Scientist: The target is an anti-anti-sigma factor from Gammaproteobacteria: MSVSHEYDKERDCLTLRLEDGFDFSIHRAFRDAYARQDFEPRSYVVDTGSTERIDSSALGMLMLLCERARAHQASIHLVNCSPALRNILRVAGFEKQITIN

The starting design is a 92-residue minibinder: SREERIRFRARLLFDDVEDEYPGSSSEDMEDAREVLDEIEDDPDLSEEELLRLFERLYRLLRRFAEGRGDRAAVRRIDRTYRFYIRLIYLFD

Computed backbone of the complex, before any changes:
């Protein structure tokens, strides 16, 4: 499974765990993990698993999650973000929309 | 390549809109699907041709959302498209 998800009811937080990289091949699974839910969490956590297998489609997928979060004023946090991915996100300007740990 | 990035962005935008309106049937969505198929199925399209098709895809998806009266969706589609166009050139 390329993406798994877990909802923490007490924190109202949806965590998406990337099991196999952050590139276009996972785009359907990534979207389904957050779009197929009956609730609107207060926060999203994306755990990239320190993958270095990324491409520019990762930015496109994050943009869509940002738009979903914007619709109900949720926050987004990235965790276990590799140095390469962190740099790409900073250059693309995502630091204003996403907290990168 | 830029051509690959345009194709990926087109698929992402289309899937985002289609998933928000599951099971809907409209001329605009059918036309958008045909444009997406052309984008994905013809490997010989130039960057310029792909950009024109991507813009047409965007306009069809936008018109579909407008026809449903979903102004928030229209704004989301506009922001996403503008970002995707900017993003195509960011990491070459």
């Amino acid at each position: 499974m390329s993406v798994s998800h877990e909802y923490d009811k007490e924190r109202d937080c949806l965590t998406l765990r990337l099991e196999d990289g952050f590139d276009f091949s996972i785009h359907r699974a990534f979207r389904d993990a957050y779009a197929r839910q009956d609730f609107e969490p207060r926060s999203y956590v994306v755990d990239t698993g320190s993958t270095e297998r990324i491409d520019s489609s990762a930015l496109g997928m994050l943009m869509l999650l940002c738009e979903r979060a914007r619709a109900h004023q949720a926050s987004i946090h990235l965790v276990n973000c590799s140095p390469a991915l962190r740099n790409i996100l900073r250059v693309a300007g995502f630091e204003k929309q996403i907290t990168i740990n | 390549s830029r051509e690959e990035r345009i194709r990926f962005r087109a698929r992402l935008l289309f899937d985002d809109v289609e998933d928000e309106y599951p099971g809907s049937s409209s001329e605009d969505m059918e036309d958008a699907r045909e444009v997406l198929d052309e984008i994905e199925d013809d490997p010989d399209l130039s960057e310029e041709e792909l950009l024109r098709l991507f813009e047409r895809l965007y306009r069809l998806l936008r018109r579909f959302a407008e026809g449903r009266g979903d102004r928030a969706a229209v704004r989301r589609i506009d922001r996403t498209y503008r970002f995707y166009i900017r993003l195509i050139y960011l990491f070459d």

How does it sit on the target?

Colleague: Every structure and binding outcome here comes from computation rather than experiment. On binder helix 1, Phe8, Arg11 and Leu12 gather around target Phe24, while Asp15, Asp16 and Asp19 form salt bridges with target Arg28 or Arg31. From helix 4 and the following loop, binder Phe83, Tyr84, Leu87, Leu90 and Phe91 cover a hydrophobic surface that includes target Leu59, Met63 and Ala92.

Scientist: What does p.Arg5Asp do in the binder?

Colleague: It is predicted to improve binding and is carried forward. Arg5, on helix 1, only grazes target Ser56, whereas aspartate forms a hydrogen bond with it. The short carboxylate probably suits that serine better. Binder Leu90 also gains contact with target Val91.

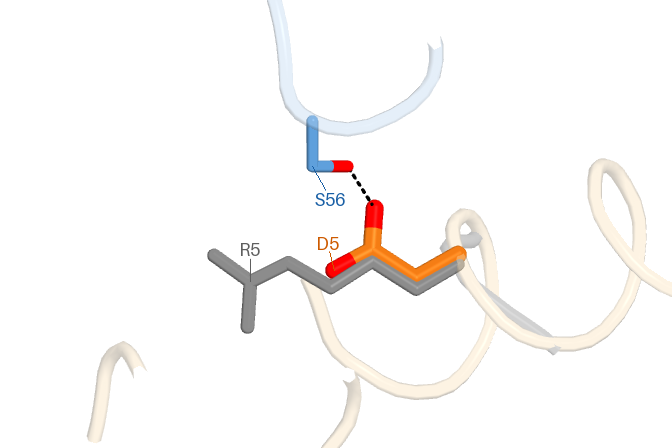
The p.Arg5Asp replacement beside target Ser56, with the old side chain gray, the new one orange and the target's residues blue. Throughout, dashed lines are the polar contacts of just the one model drawn; the description keeps to bonds found in a majority of the models.

Scientist: And p.Tyr84Ile, on helix 4?

Colleague: That brings a large predicted loss against the best design so far, so tyrosine stays. Tyr84 lies against target Gly60 and Met63 and hydrogen-bonds to the Gly60 backbone. Isoleucine makes no lasting target contact, probably because it lacks both the reach and the hydroxyl.

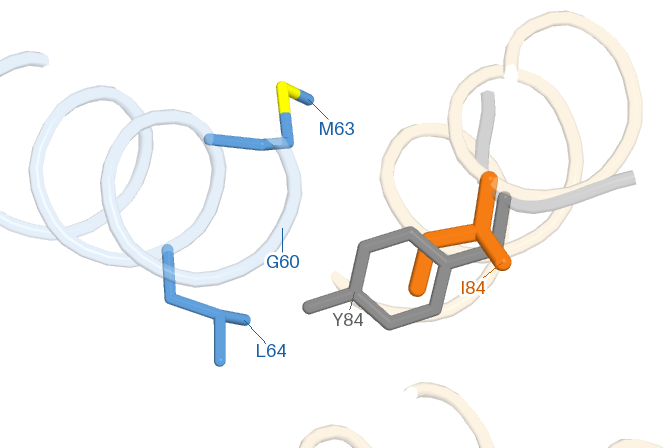
The p.Tyr84Ile replacement with target Gly60, Met63 and Leu64.

Scientist: How does p.Leu90Trp fare?

Colleague: It is predicted to impair binding and is dropped. Both side chains, at the end of helix 4, meet target Val91 and Ala92, but binder Phe91 loses contact with target Ile88. The bulky indole may disturb its neighbour without finding new partners.

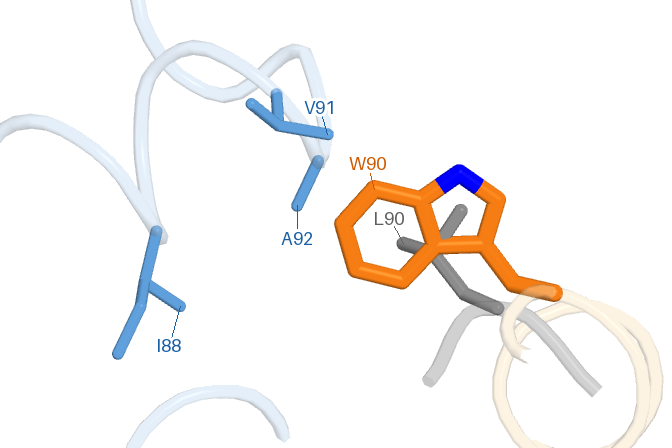
The p.Leu90Trp replacement with target Ile88, Val91 and Ala92.

Scientist: What about p.Asp16Lys?

Colleague: The predicted loss is large, and aspartate remains. Asp16, on helix 1, touches target Leu64 and forms a salt bridge with target Arg31. With lysine, the binder cannot be placed reliably. Repulsion from that arginine is a plausible cause.

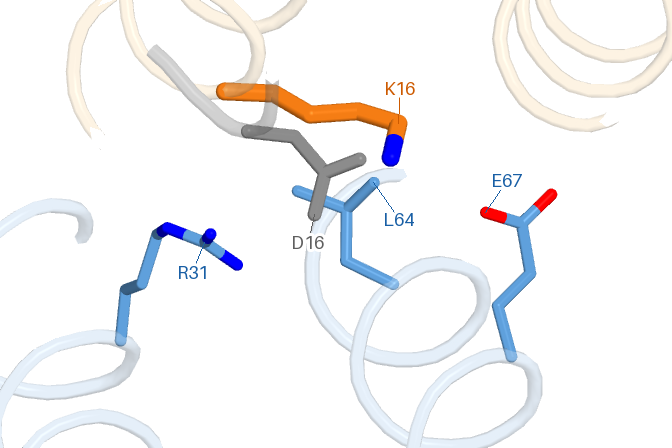
The p.Asp16Lys replacement with target Arg31, Leu64 and Glu67.

Scientist: What happens with p.Leu12Ile?

Colleague: This variant shows a predicted loss and is set aside. Leu12 reaches from helix 1 to target Phe24, His27, Gly60, Met61 and Leu64; isoleucine retains only Phe24 and His27. Branching nearer the backbone seems to fit this hollow less well, despite new contacts elsewhere from binder Arg9 and Thr80.

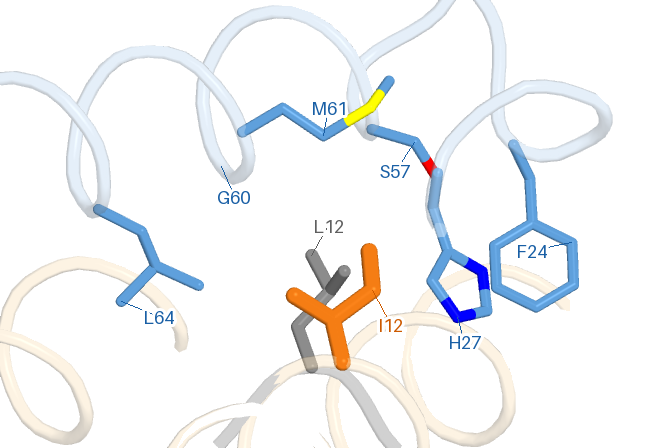
The p.Leu12Ile replacement with target Phe24, His27, Gly60, Met61 and Leu64.

Scientist: And p.Tyr84Met?

Colleague: It is predicted to impair binding, though less than isoleucine there, and is not kept. Methionine finds target Leu64 but gives up tyrosine's hydrogen bond and its packing against target Gly60 and Met63. A flexible hydrophobic chain apparently substitutes only partly.

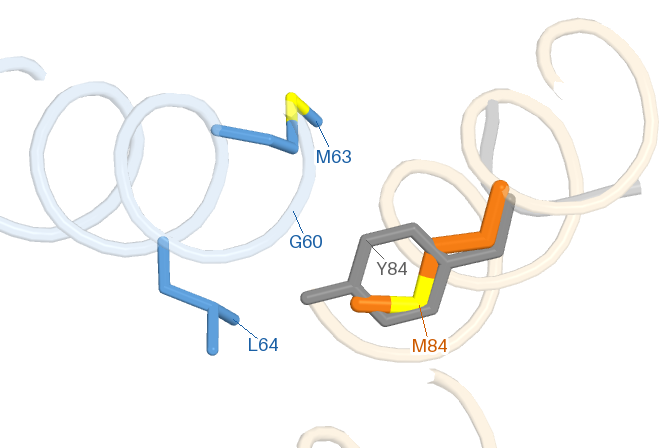
The p.Tyr84Met replacement with target Gly60, Met63 and Leu64.

Scientist: What comes of p.Arg11Gln?

Colleague: Predicted binding is about the same, so arginine stays. Arg11, on helix 1, rests against target Phe24 and His27, while glutamine meets only Phe24. That suggests its contact with His27 contributes little.

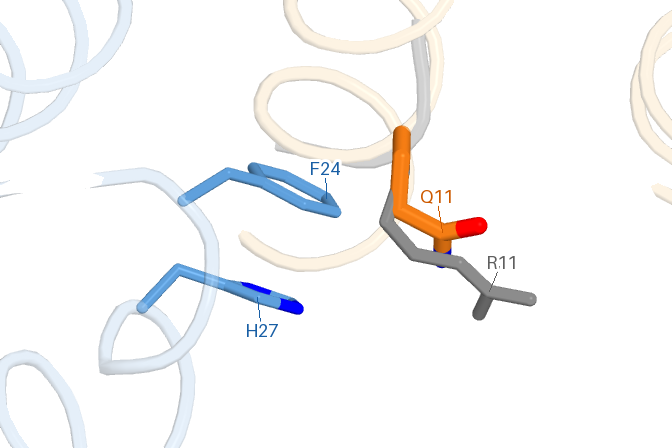
The p.Arg11Gln replacement with target Phe24 and His27.

Scientist: How about p.Phe83Tyr, on helix 4?

Colleague: The result is a predicted loss, so phenylalanine is retained. Tyrosine preserves the packing against target Met63 and Phe94 and adds a hydrogen bond to the backbone of target Ala92. Elsewhere, binder Asp15 trades packing against target Arg28 for a hydrogen bond to target His27. These contacts do not clearly explain the loss.

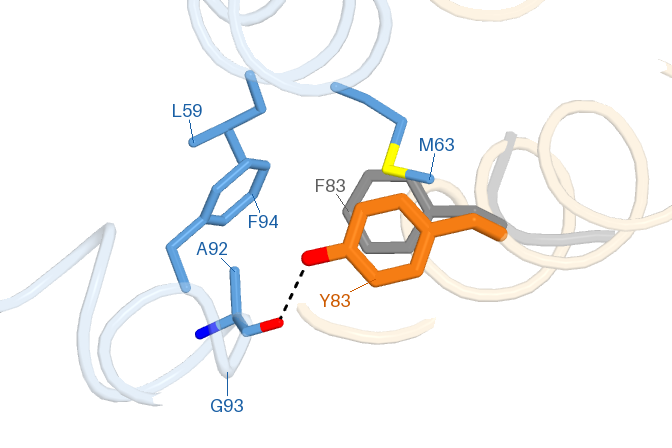
The p.Phe83Tyr replacement with target Met63, Ala92 and Phe94.

Scientist: And p.Phe8Arg, on helix 1?

Colleague: That gives a predicted gain and joins Asp5 in the best design so far. Like phenylalanine, arginine lies against target Phe24, but it also forms a salt bridge with target Asp55. Its long stem and charged tip seem suited to a spot where hydrophobic surface borders an acid.

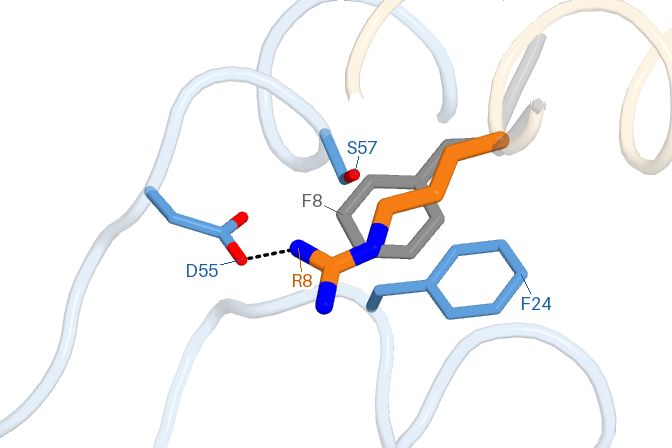
The p.Phe8Arg replacement with target Phe24, Asp55 and Ser57.

Scientist: What does p.Leu12Glu do?

Colleague: It is predicted to impair binding severely and is discarded. Leucine nestles among target Phe24, His27, Gly60 and Met61, whereas the glutamate variant has no dependable modelled arrangement. Burying a charge in that largely nonpolar hollow is probably too costly.

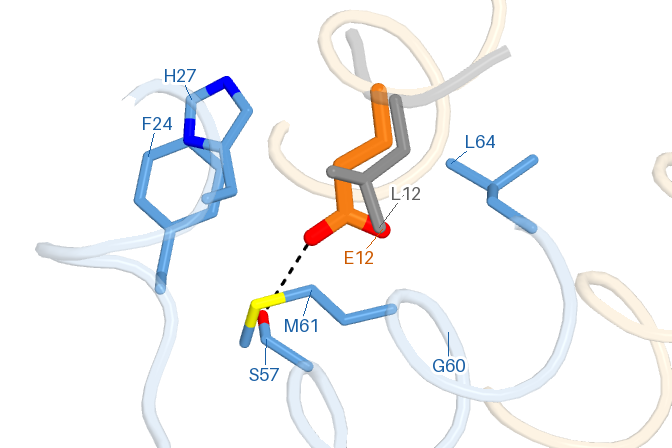
The p.Leu12Glu replacement with target Phe24, His27, Gly60 and Met61.

Scientist: What about p.Tyr84Ser?

Colleague: A large predicted loss follows, and tyrosine stays. Serine holds no stable target contact, forfeiting those with target Gly60 and Met63. A hydroxyl alone appears insufficient without the ring to fill the space and carry it to the target backbone.

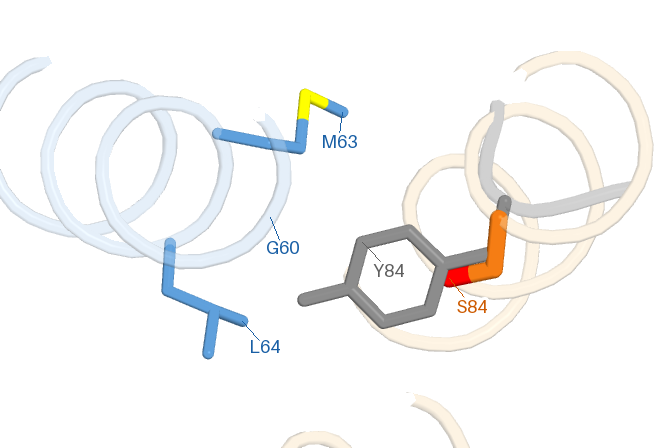
The p.Tyr84Ser replacement with target Gly60, Met63 and Leu64.

Scientist: How does p.Arg86Lys turn out?

Colleague: It is essentially neutral for predicted binding and is not adopted. In the best design so far, Arg86 on helix 4 hydrogen-bonds to the backbone of target Ala92. Lysine has no persistent target partner, so that bond seems dispensable.

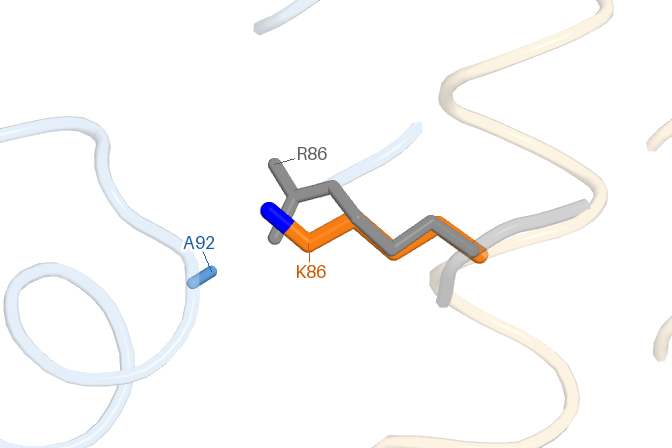
The p.Arg86Lys replacement with target Ala92.

Scientist: And p.Arg9Leu?

Colleague: This replacement is predicted to improve binding and is kept alongside Asp5 and Arg8. Arg9, on helix 1, just brushes target Ser56; leucine lightly touches target Ser56, Ser57 and Gly60. Binder Arg8 and Leu12 now also settle against Ser57. Since leucine's own contacts are faint, the benefit may come from letting its neighbours sit closer.

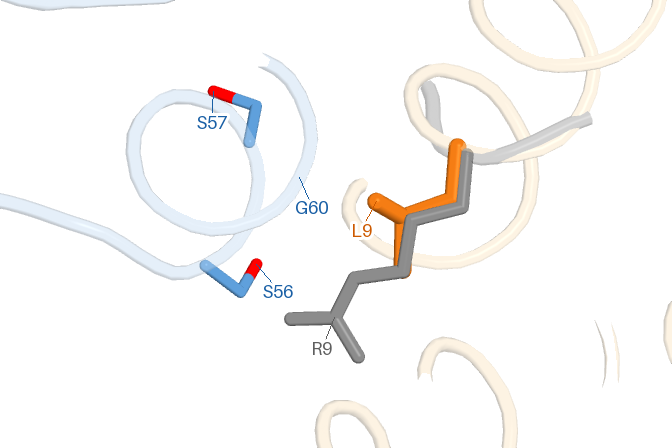
The p.Arg9Leu replacement with target Ser56, Ser57 and Gly60.

Scientist: What happens with p.Asp19Gln?

Colleague: Predicted binding hardly moves, so aspartate remains on helix 1. Glutamine gives up salt bridges to target Arg28 and Arg31, still touches Arg31 and adds target Ala35. It also removes a negative charge near target Asp32, while neighbouring salt bridges rearrange. These effects may cancel.

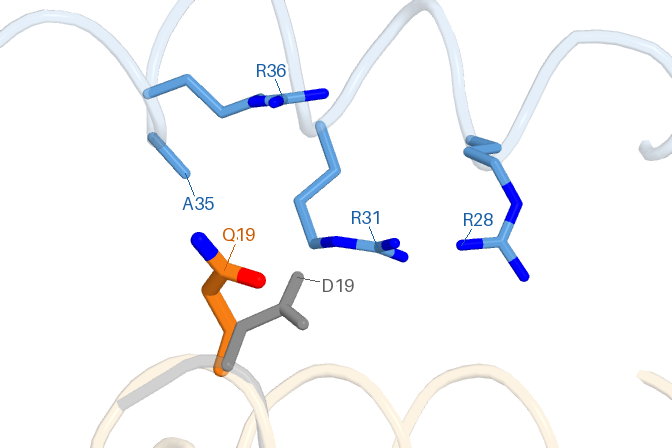
The p.Asp19Gln replacement with target Arg28, Arg31 and Ala35.

Scientist: And p.Glu20Ala?

Colleague: No appreciable change in binding is predicted, and glutamate stays. Glu20, on helix 1, only skims target Arg68, and alanine has no regular target contact. Binder Asp15 and Asp19 lose their salt bridges to target Arg28, suggesting those pairings are not essential.

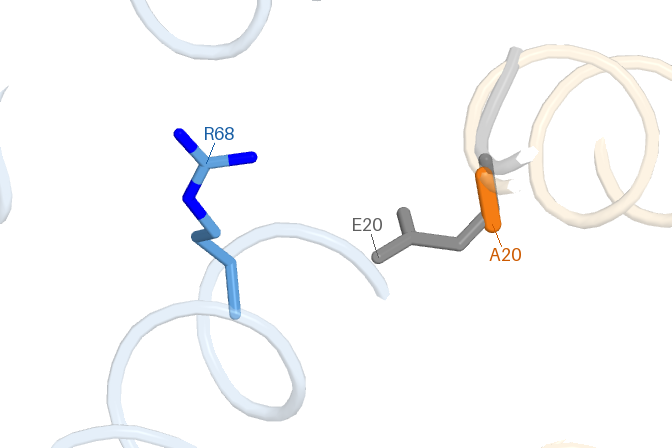
The p.Glu20Ala replacement with target Arg68.

Scientist: What does p.Arg11Lys do?

Colleague: It leaves predicted binding roughly level and is not carried forward. Lysine loses arginine's contact with target Phe24 and sits near the like charge of target Arg28. Together with the glutamate variant, this suggests a tolerant position.

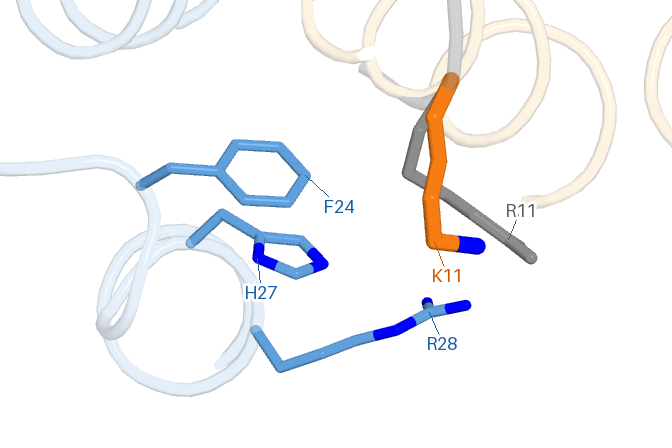
The p.Arg11Lys replacement with target Phe24, His27 and Arg28.

Scientist: Which design is best overall?

Colleague: The one combining p.Arg5Asp, p.Phe8Arg and p.Arg9Leu, with a confidently modelled interface and a large predicted gain over the start: SREEDIRRLARLLFDDVEDEYPGSSSEDMEDAREVLDEIEDDPDLSEEELLRLFERLYRLLRRFAEGRGDRAAVRRIDRTYRFYIRLIYLFD

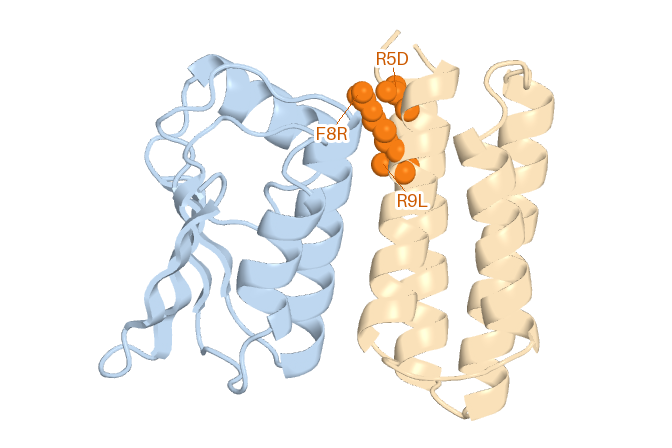
The whole final complex, with the target pale blue, the binder pale orange and side chains that differ from the start as orange spheres.

Scientist: So what does this target want from a binder?

Colleague: The predictions favor leucine at binder position 12, fitting between target Phe24 and Met61; tyrosine at 84, reaching the backbone of target Gly60; and aspartate at 16, facing target Arg31. Around target Asp55 to Ser57, they favor a short hydrogen-bond acceptor at binder position 5, leucine at 9 and arginine at 8, although that arginine's salt bridge is absent from the final model. Binder positions 11, 19, 20 and 86 tolerate the replacements tried.

On the target's hydrophobic surface, the predictions prefer binder Phe83 without an added hydroxyl and Leu90 without added bulk. They argue against isoleucine at 12, and most strongly against a negative charge there, a positive charge at 16 or a short side chain at 84.